# A nanobody against a YcfA-like protein

The target was a YcfA-like protein from Bacillota, or possibly one domain of it: MGKFEKLLKRFNQHPVPLDISYQEAARLLLVIGCSMRKRSGSHRVFTYLGYSKLIVLMENENLRPYQVQDIKDLLKYIGIKAR

The starting binder was a 126-residue nanobody: QVQLVESGGGLVQAGGSLRLSCAVSGRTSDIYLAGWFRQAPGKEREFVATIIISIGYTLYADSVKGRFTISRDTAKNMVFLQMNSLKIEDTALYYCAVRKYPAGPITESEDAYDYWGQGTQVTVSS

In silico complex, binder last:
């Protein structure tokens, strides 16, 4: 109940968070309706039907700032307001 | 493959409250959105509220924001609309609707919903 909302707030932190794990981000993307495919190595590619940009995360790595922003952009497209 | 049955409508005085229920049956495991729409006499059907089932995120029409609350009970496959501070203008036939698969933005459009109930009447008197 509060876990999803807490994670959303972390995406809006100032400064941009460096401690969001792959596992947290992947779970978020899956529960909001993304599909995931494995690519080479640790690359994990997330897609959402109707959204043109791919979100690429690295398994076992925390998110870099551009990946945080990519996820925030998808949330905005869907209409899920963070914070 | 999904059936929806609304209940809880009735006659209520302005300022009063009602709780609508929507029982969802059939193949319910992949429902993405559940929502409420309403249609007043002589008007087009309009969006009231929706919820993303998996995460509980809600969206409301401006006309009901702060007065109505959508919720769900996933174990019982139920969707609810708590209506408080009812106004005469809330008088309408209220429909429950669901969409099965995630695609595009969450939306107020009827076109986004695949299955519909028969409606339950809410009448608000002065």

The site combined the target's helical residues F4, V31, I32, Y77 and I78 with its loop residues G33, Y48, L49, G79, I80 and K81. Numbering runs sequentially along each chain and follows no antibody scheme.

All structures and binding effects were computed rather than measured. Each mutant was compared with the template, the best design up to that point.

## 1. Y57D + G104M

Y57 in CDR2 lay against target I80 and hydrogen-bonded to the backbone of G79 and K81. The backbone of G104 in CDR3 bonded to target Y48 and L49. With both swaps engineered in, the binder was predicted to be a far looser partner. No reliable pose emerged, and neither swap could be singled out.

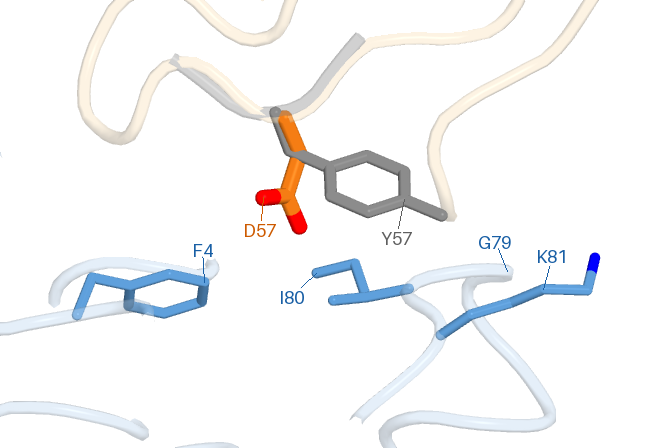
Y57D laid onto the template's pose near target F4, I80 and K81, with the old side chain gray, the new one orange and target residues blue. The close-ups each come from a single predicted structure, whose polar contacts are dashed; the text follows the consensus of the predictions, so the two can differ.

## 2. Y32L + P105S

Y32 in CDR1 hydrogen-bonded to target Y48 and the I32 backbone, while P105 in CDR3 rested on target Y77 and I78. When these swaps were introduced, the modelled complex was far weaker. Its geometry was uncertain, though losing the tyrosine hydroxyl or proline's rigidity could have mattered.

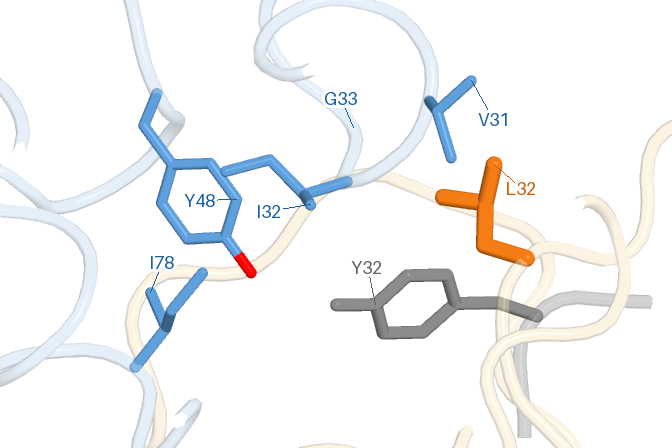
Y32L beside target I32, Y48 and I78.

## 3. Y32Q

Glutamine replaced the tyrosine that bridged target I32 and Y48. Predicted affinity worsened. Q32 only grazed Y48 and made neither hydrogen bond, although binder S54 gained packing against target V31. Glutamine, though polar, probably lacked the reach of a hydroxyl held out on a ring.

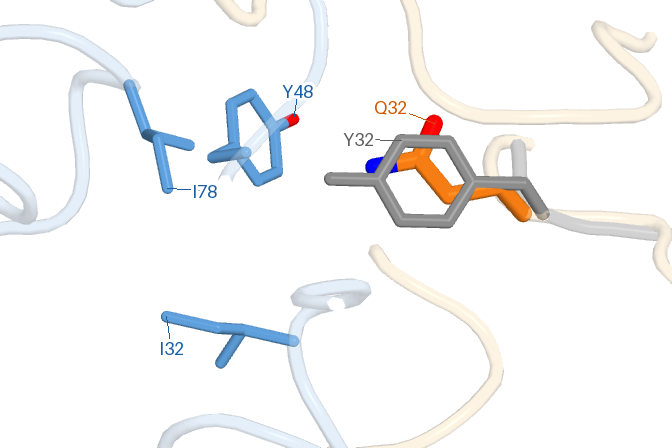
Y32Q with target I32, Y48 and I78.

## 4. I55V + A103R

I55 in CDR2 touched target F4 and V31, and A103 in CDR3 touched target L49. Modelled together, the swaps appeared to enhance binding, and this mutant became the template. V55 and R103 kept the same partners, so the contacts revealed neither the cause nor the swap responsible.

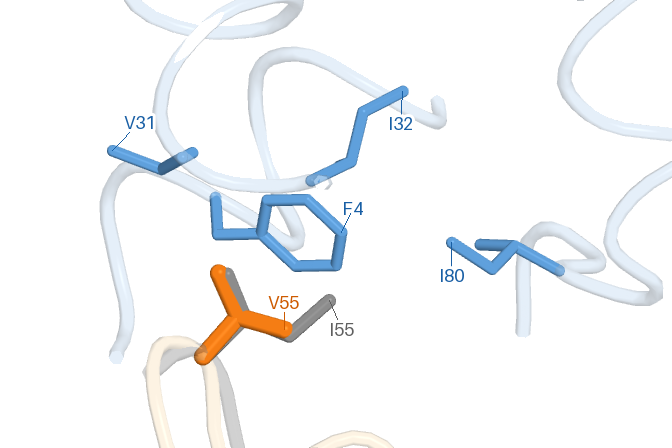
I55V near target F4 and V31.

## 5. I52L

I52 in CDR2 packed against target I80. The leucine mutant's computed binding was stronger than the template's, and the swap was carried forward. L52 only brushed I80, so added contact did not explain the gain. Leucine, which branches farther from the backbone, may have fitted the loop more easily.

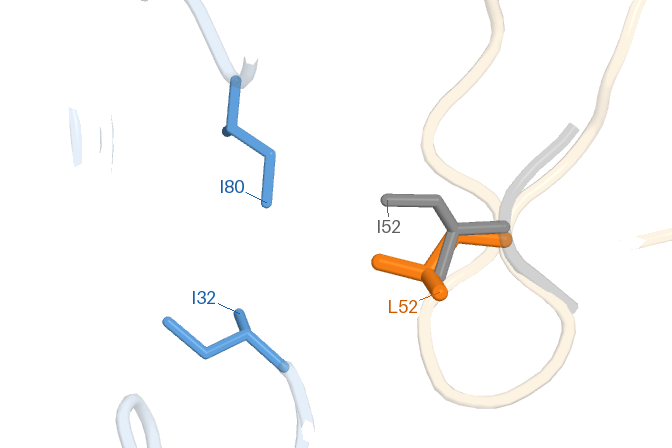
I52L beside target I32 and I80.

## 6. Y57Q + P105M

Y57 now touched target F4, I80 and R83 and bonded to the K81 backbone, while P105 rested on target Y77. The swaps made the binder a far looser predicted partner. It could not be placed reliably, perhaps because flexible chains had replaced two shape-defining rings.

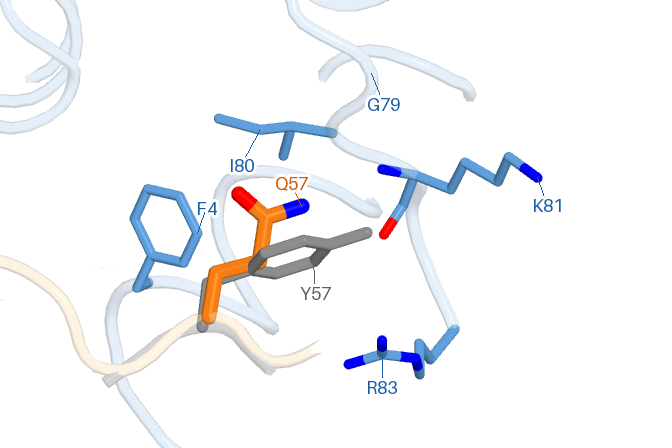
Y57Q laid onto the template's pose near target F4, I80, K81 and R83.

## 7. S109G + A112G

Neither of these CDR3 residues had a lasting contact with the target. When both became glycine, the predicted complex was tighter, and the mutant became the template. The glycines made no steady contact either. Any benefit was presumably indirect, perhaps through greater backbone freedom in the loop.

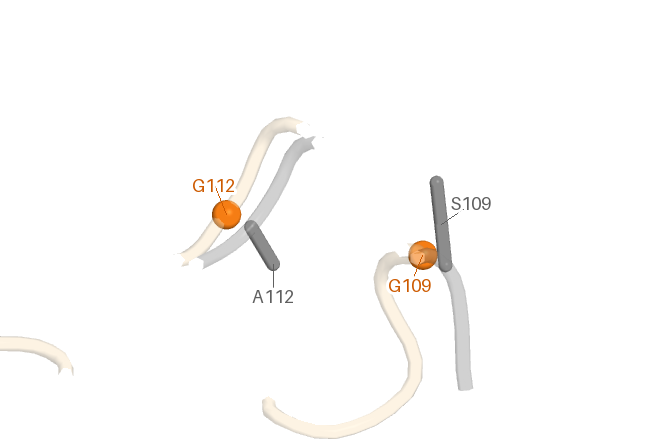
S109G + A112G, with no target residue close enough to be drawn.

## 8. Y57K

Y57 lay against target F4 and I80 and bonded to the K81 backbone. With lysine there, predicted affinity worsened sharply. K57 kept those contacts and added a salt bridge to target E5, while binder S54 lost its packing on target V31. The charge pair apparently could not compensate for a broad aromatic face.

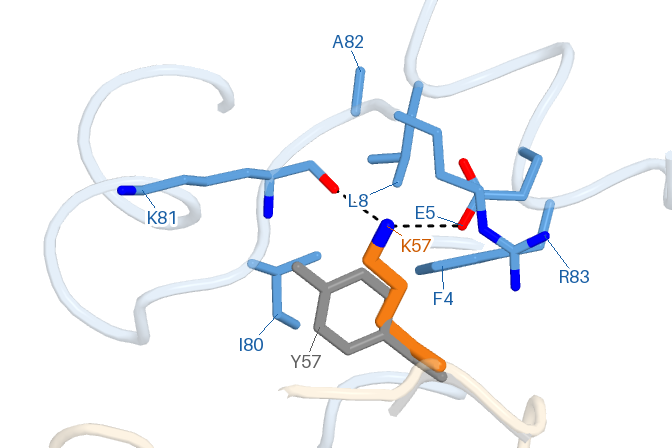
Y57K among target F4, E5, I80 and K81.

## 9. P102K + I106P

In CDR3, P102 touched target G33 and Y48. I106 packed against target I78 and G79 and shared a backbone hydrogen bond with I78. As modelled, the swaps appeared to impair binding severely, leaving no trustworthy pose. Proline lacks an amide hydrogen and may have disrupted the backbone pairing, but its effect was not isolated.

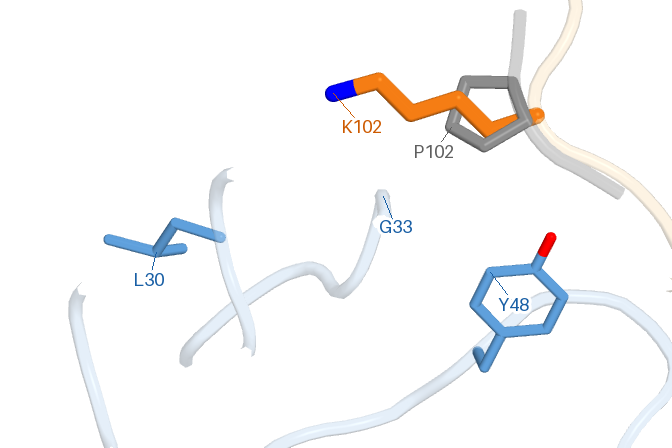
P102K near target L30, G33 and Y48.

## 10. G104S + P105I

G104 bonded through its backbone to target Y48 and L49, and P105 touched target Y77. This mutant's computed binding was far weaker than the template's. S104 lost both bonds and leaned on Y77, I105 merely skimmed Y77 and I78, and binder Y32 lost its packing on target I32. Together the swaps seemed to have unseated this stretch of CDR3.

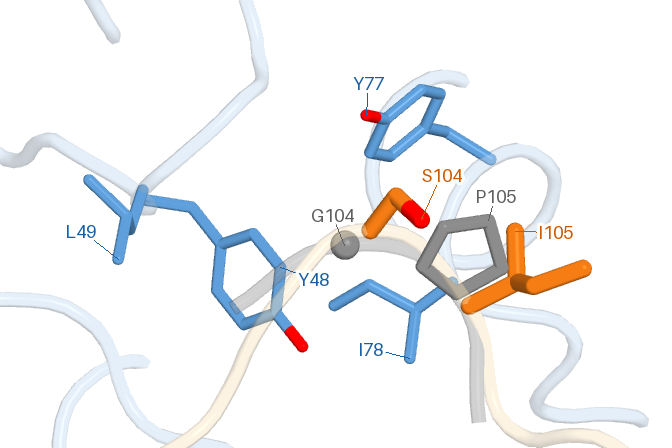
G104S + P105I with target Y48, L49, Y77 and I78.

## 11. G104D + I106N

G104 and I106 tied the CDR3 backbone to target Y48, L49 and I78. With both replaced, the binder was expected to be a far looser partner. No dependable pose was found, but polar side chains may have been poorly suited to this largely hydrophobic surface.

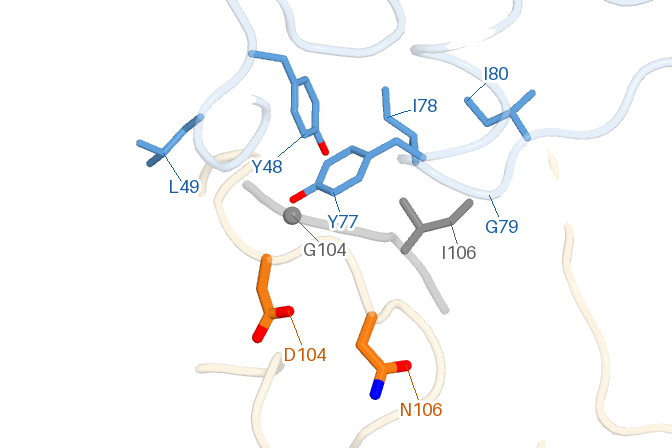
G104D + I106N laid onto the template's pose near target Y48, L49 and I78.

## 12. V55P + I106T

V55 touched target F4 and V31, and I106 covered target I78 and G79. When the swaps were introduced, the modelled complex was far weaker. P55 retained valine's contacts, while T106 kept the backbone pairing but traded its packing for another hydrogen bond to the I78 backbone. Binder L52 gained packing on target I80, but Y32 lost its packing on target I32, and S54 its bond to target V31. The new bond apparently could not offset these losses.

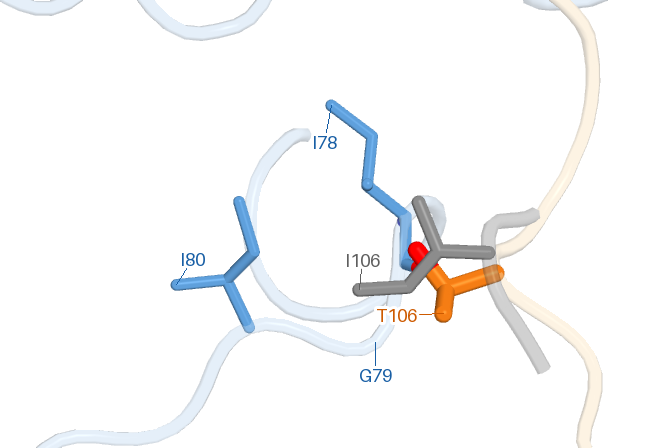
I106T beside target I78, G79 and I80.

## 13. P102I + R103I

P102 sat against target G33 and Y48, and R103 against target L49. With isoleucine at both, predicted affinity fell steeply. Each kept its partners, but binder I106 shifted from target G79 to I80, and binder Y32 lost its packing on target I32. The local contacts did not explain the drop, which may have reflected an altered loop shape.

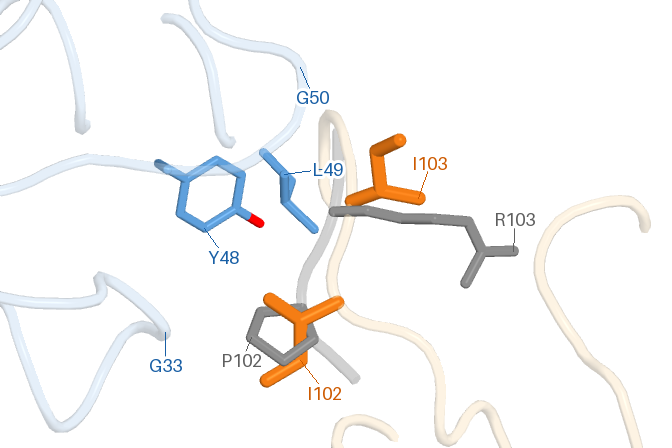
P102I + R103I with target G33, Y48 and L49.

## 14. I106N

I106 packed against target I78 and G79 and paired with the I78 backbone. Modelled alone, the asparagine swap appeared to impair binding greatly. N106 held no steady contact, binder G104 lost its bond to target Y48, and binder S54 its packing on target V31. The hydrophobic side chain had probably anchored more than its immediate surroundings.

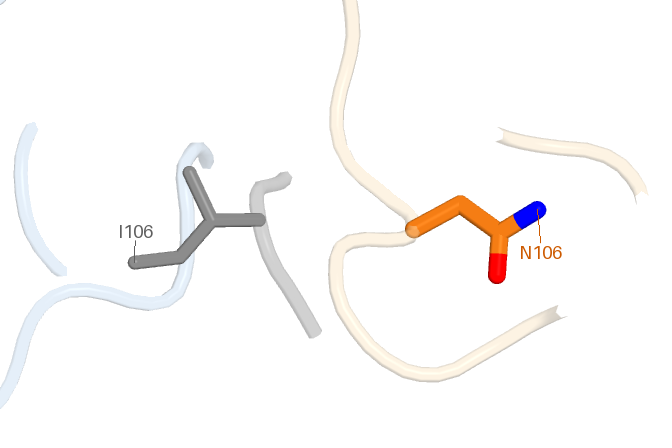
I106N, with the old binder laid onto the new pose and no target residue near enough to be drawn.

## 15. S54A + Y57L

S54 in CDR2 touched target V31 and bonded to its backbone, while Y57 engaged target F4, I80 and K81. This mutant's predicted binding was far weaker than the template's. A54 scarcely reached V31, and L57 kept only the packing on F4 and I80. Losing both hydrogen bonds to the target backbone was a likely cause.

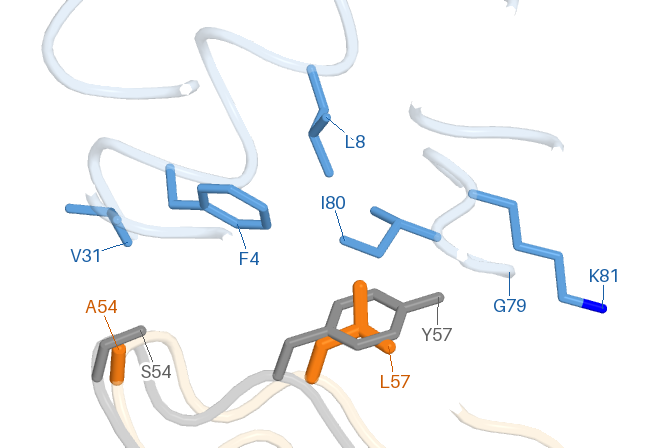
S54A + Y57L near target F4, V31, I80 and K81.

## 16. G104F

G104 held target Y48 and L49 through its backbone alone. With phenylalanine engineered in, the binder was predicted to be an essentially unchanged partner, and the template was retained. F104 kept both bonds and reached target G50. Binder R103 gained a backbone bond to target Y48 as P102 lost its packing there, so gains and losses may have cancelled.

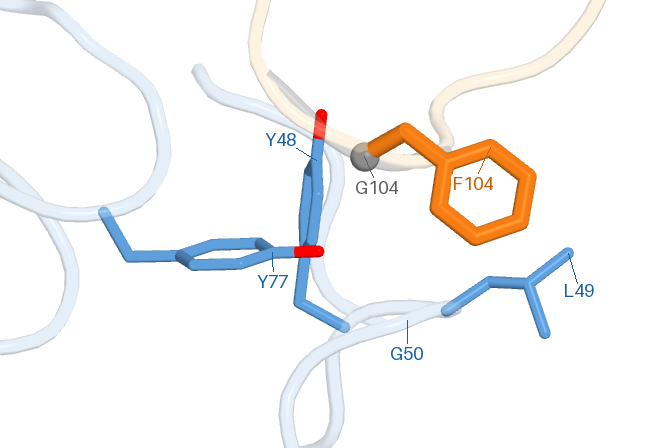
G104F beside target Y48, L49 and G50.

## 17. G104V

Valine replaced the same glycine, bonded to target Y48 and L49. The computed complex was far weaker. Both bonds survived and binder P105 gained contact with target I78, so the contacts offered no explanation. Since the larger phenylalanine was tolerated, strain from branching next to the backbone was a likelier cause than bulk.

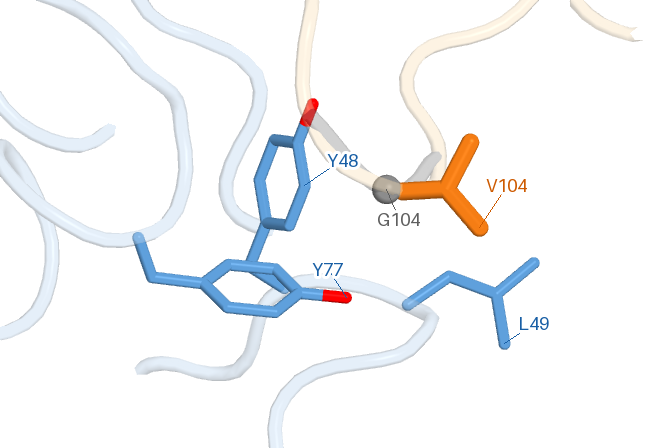
G104V beside target Y48, L49 and Y77.

## 18. P102Y + P105N

P102 rested on target G33 and Y48, and P105 on target Y77. With both replaced, predicted affinity worsened greatly. No credible pose remained, possibly because the prolines had held CDR3 in shape.

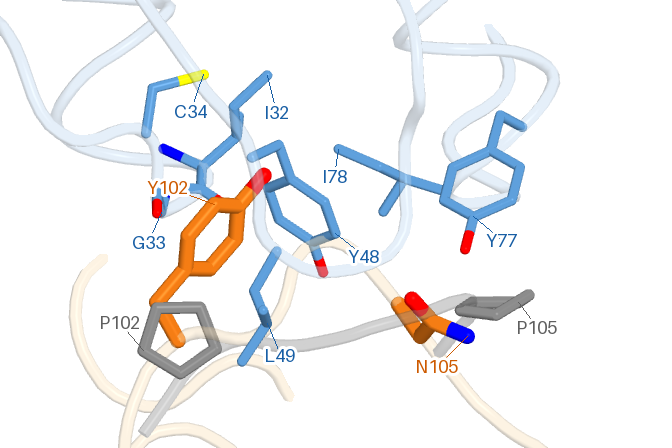
P102Y + P105N laid onto the template's pose near target G33, Y48 and Y77.

## What the target wants from a binder

The best design carried I52L + I55V + A103R + S109G + A112G and was predicted, with a confident interface, to bind far better than the starting nanobody: QVQLVESGGGLVQAGGSLRLSCAVSGRTSDIYLAGWFRQAPGKEREFVATILISVGYTLYADSVKGRFTISRDTAKNMVFLQMNSLKIEDTALYYCAVRKYPRGPITEGEDGYDYWGQGTQVTVSS

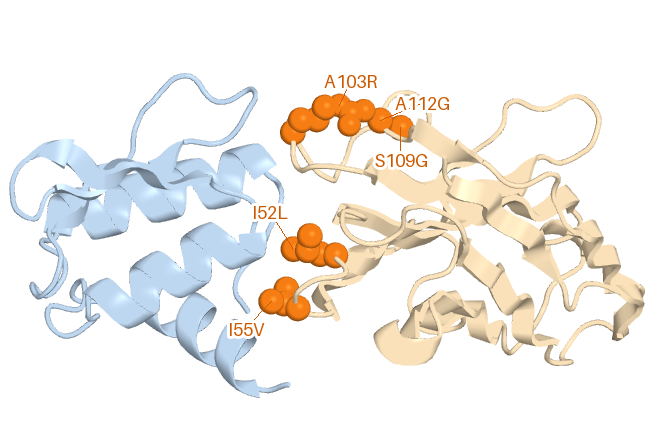
The whole final complex, with the target pale blue, the binder pale orange and side chains that differ from the start as orange spheres.

The predictions favored a binder that covered the target's hydrophobic patches while hydrogen-bonding to its exposed backbone. In CDR1 and CDR2, that meant tyrosine at 32 for target I32 and Y48, and tyrosine at 57 for target F4, I80 and K81. A small hydroxyl at 54 and a compact aliphatic residue at 55 met target V31, although neither position was varied alone.

In CDR3, they favored hydrophobic I106 against target I78 and G79, and glycine at 104, with phenylalanine tolerated, for backbone bonds to target Y48 and L49. Prolines at 102 and 105 looked worth keeping, on the evidence of paired swaps only.

The models disfavored glutamine at 32, lysine at 57, valine at 104 and a polar residue at 106. The predicted gains came from mutants that left these anchors intact and adjusted the residues around them.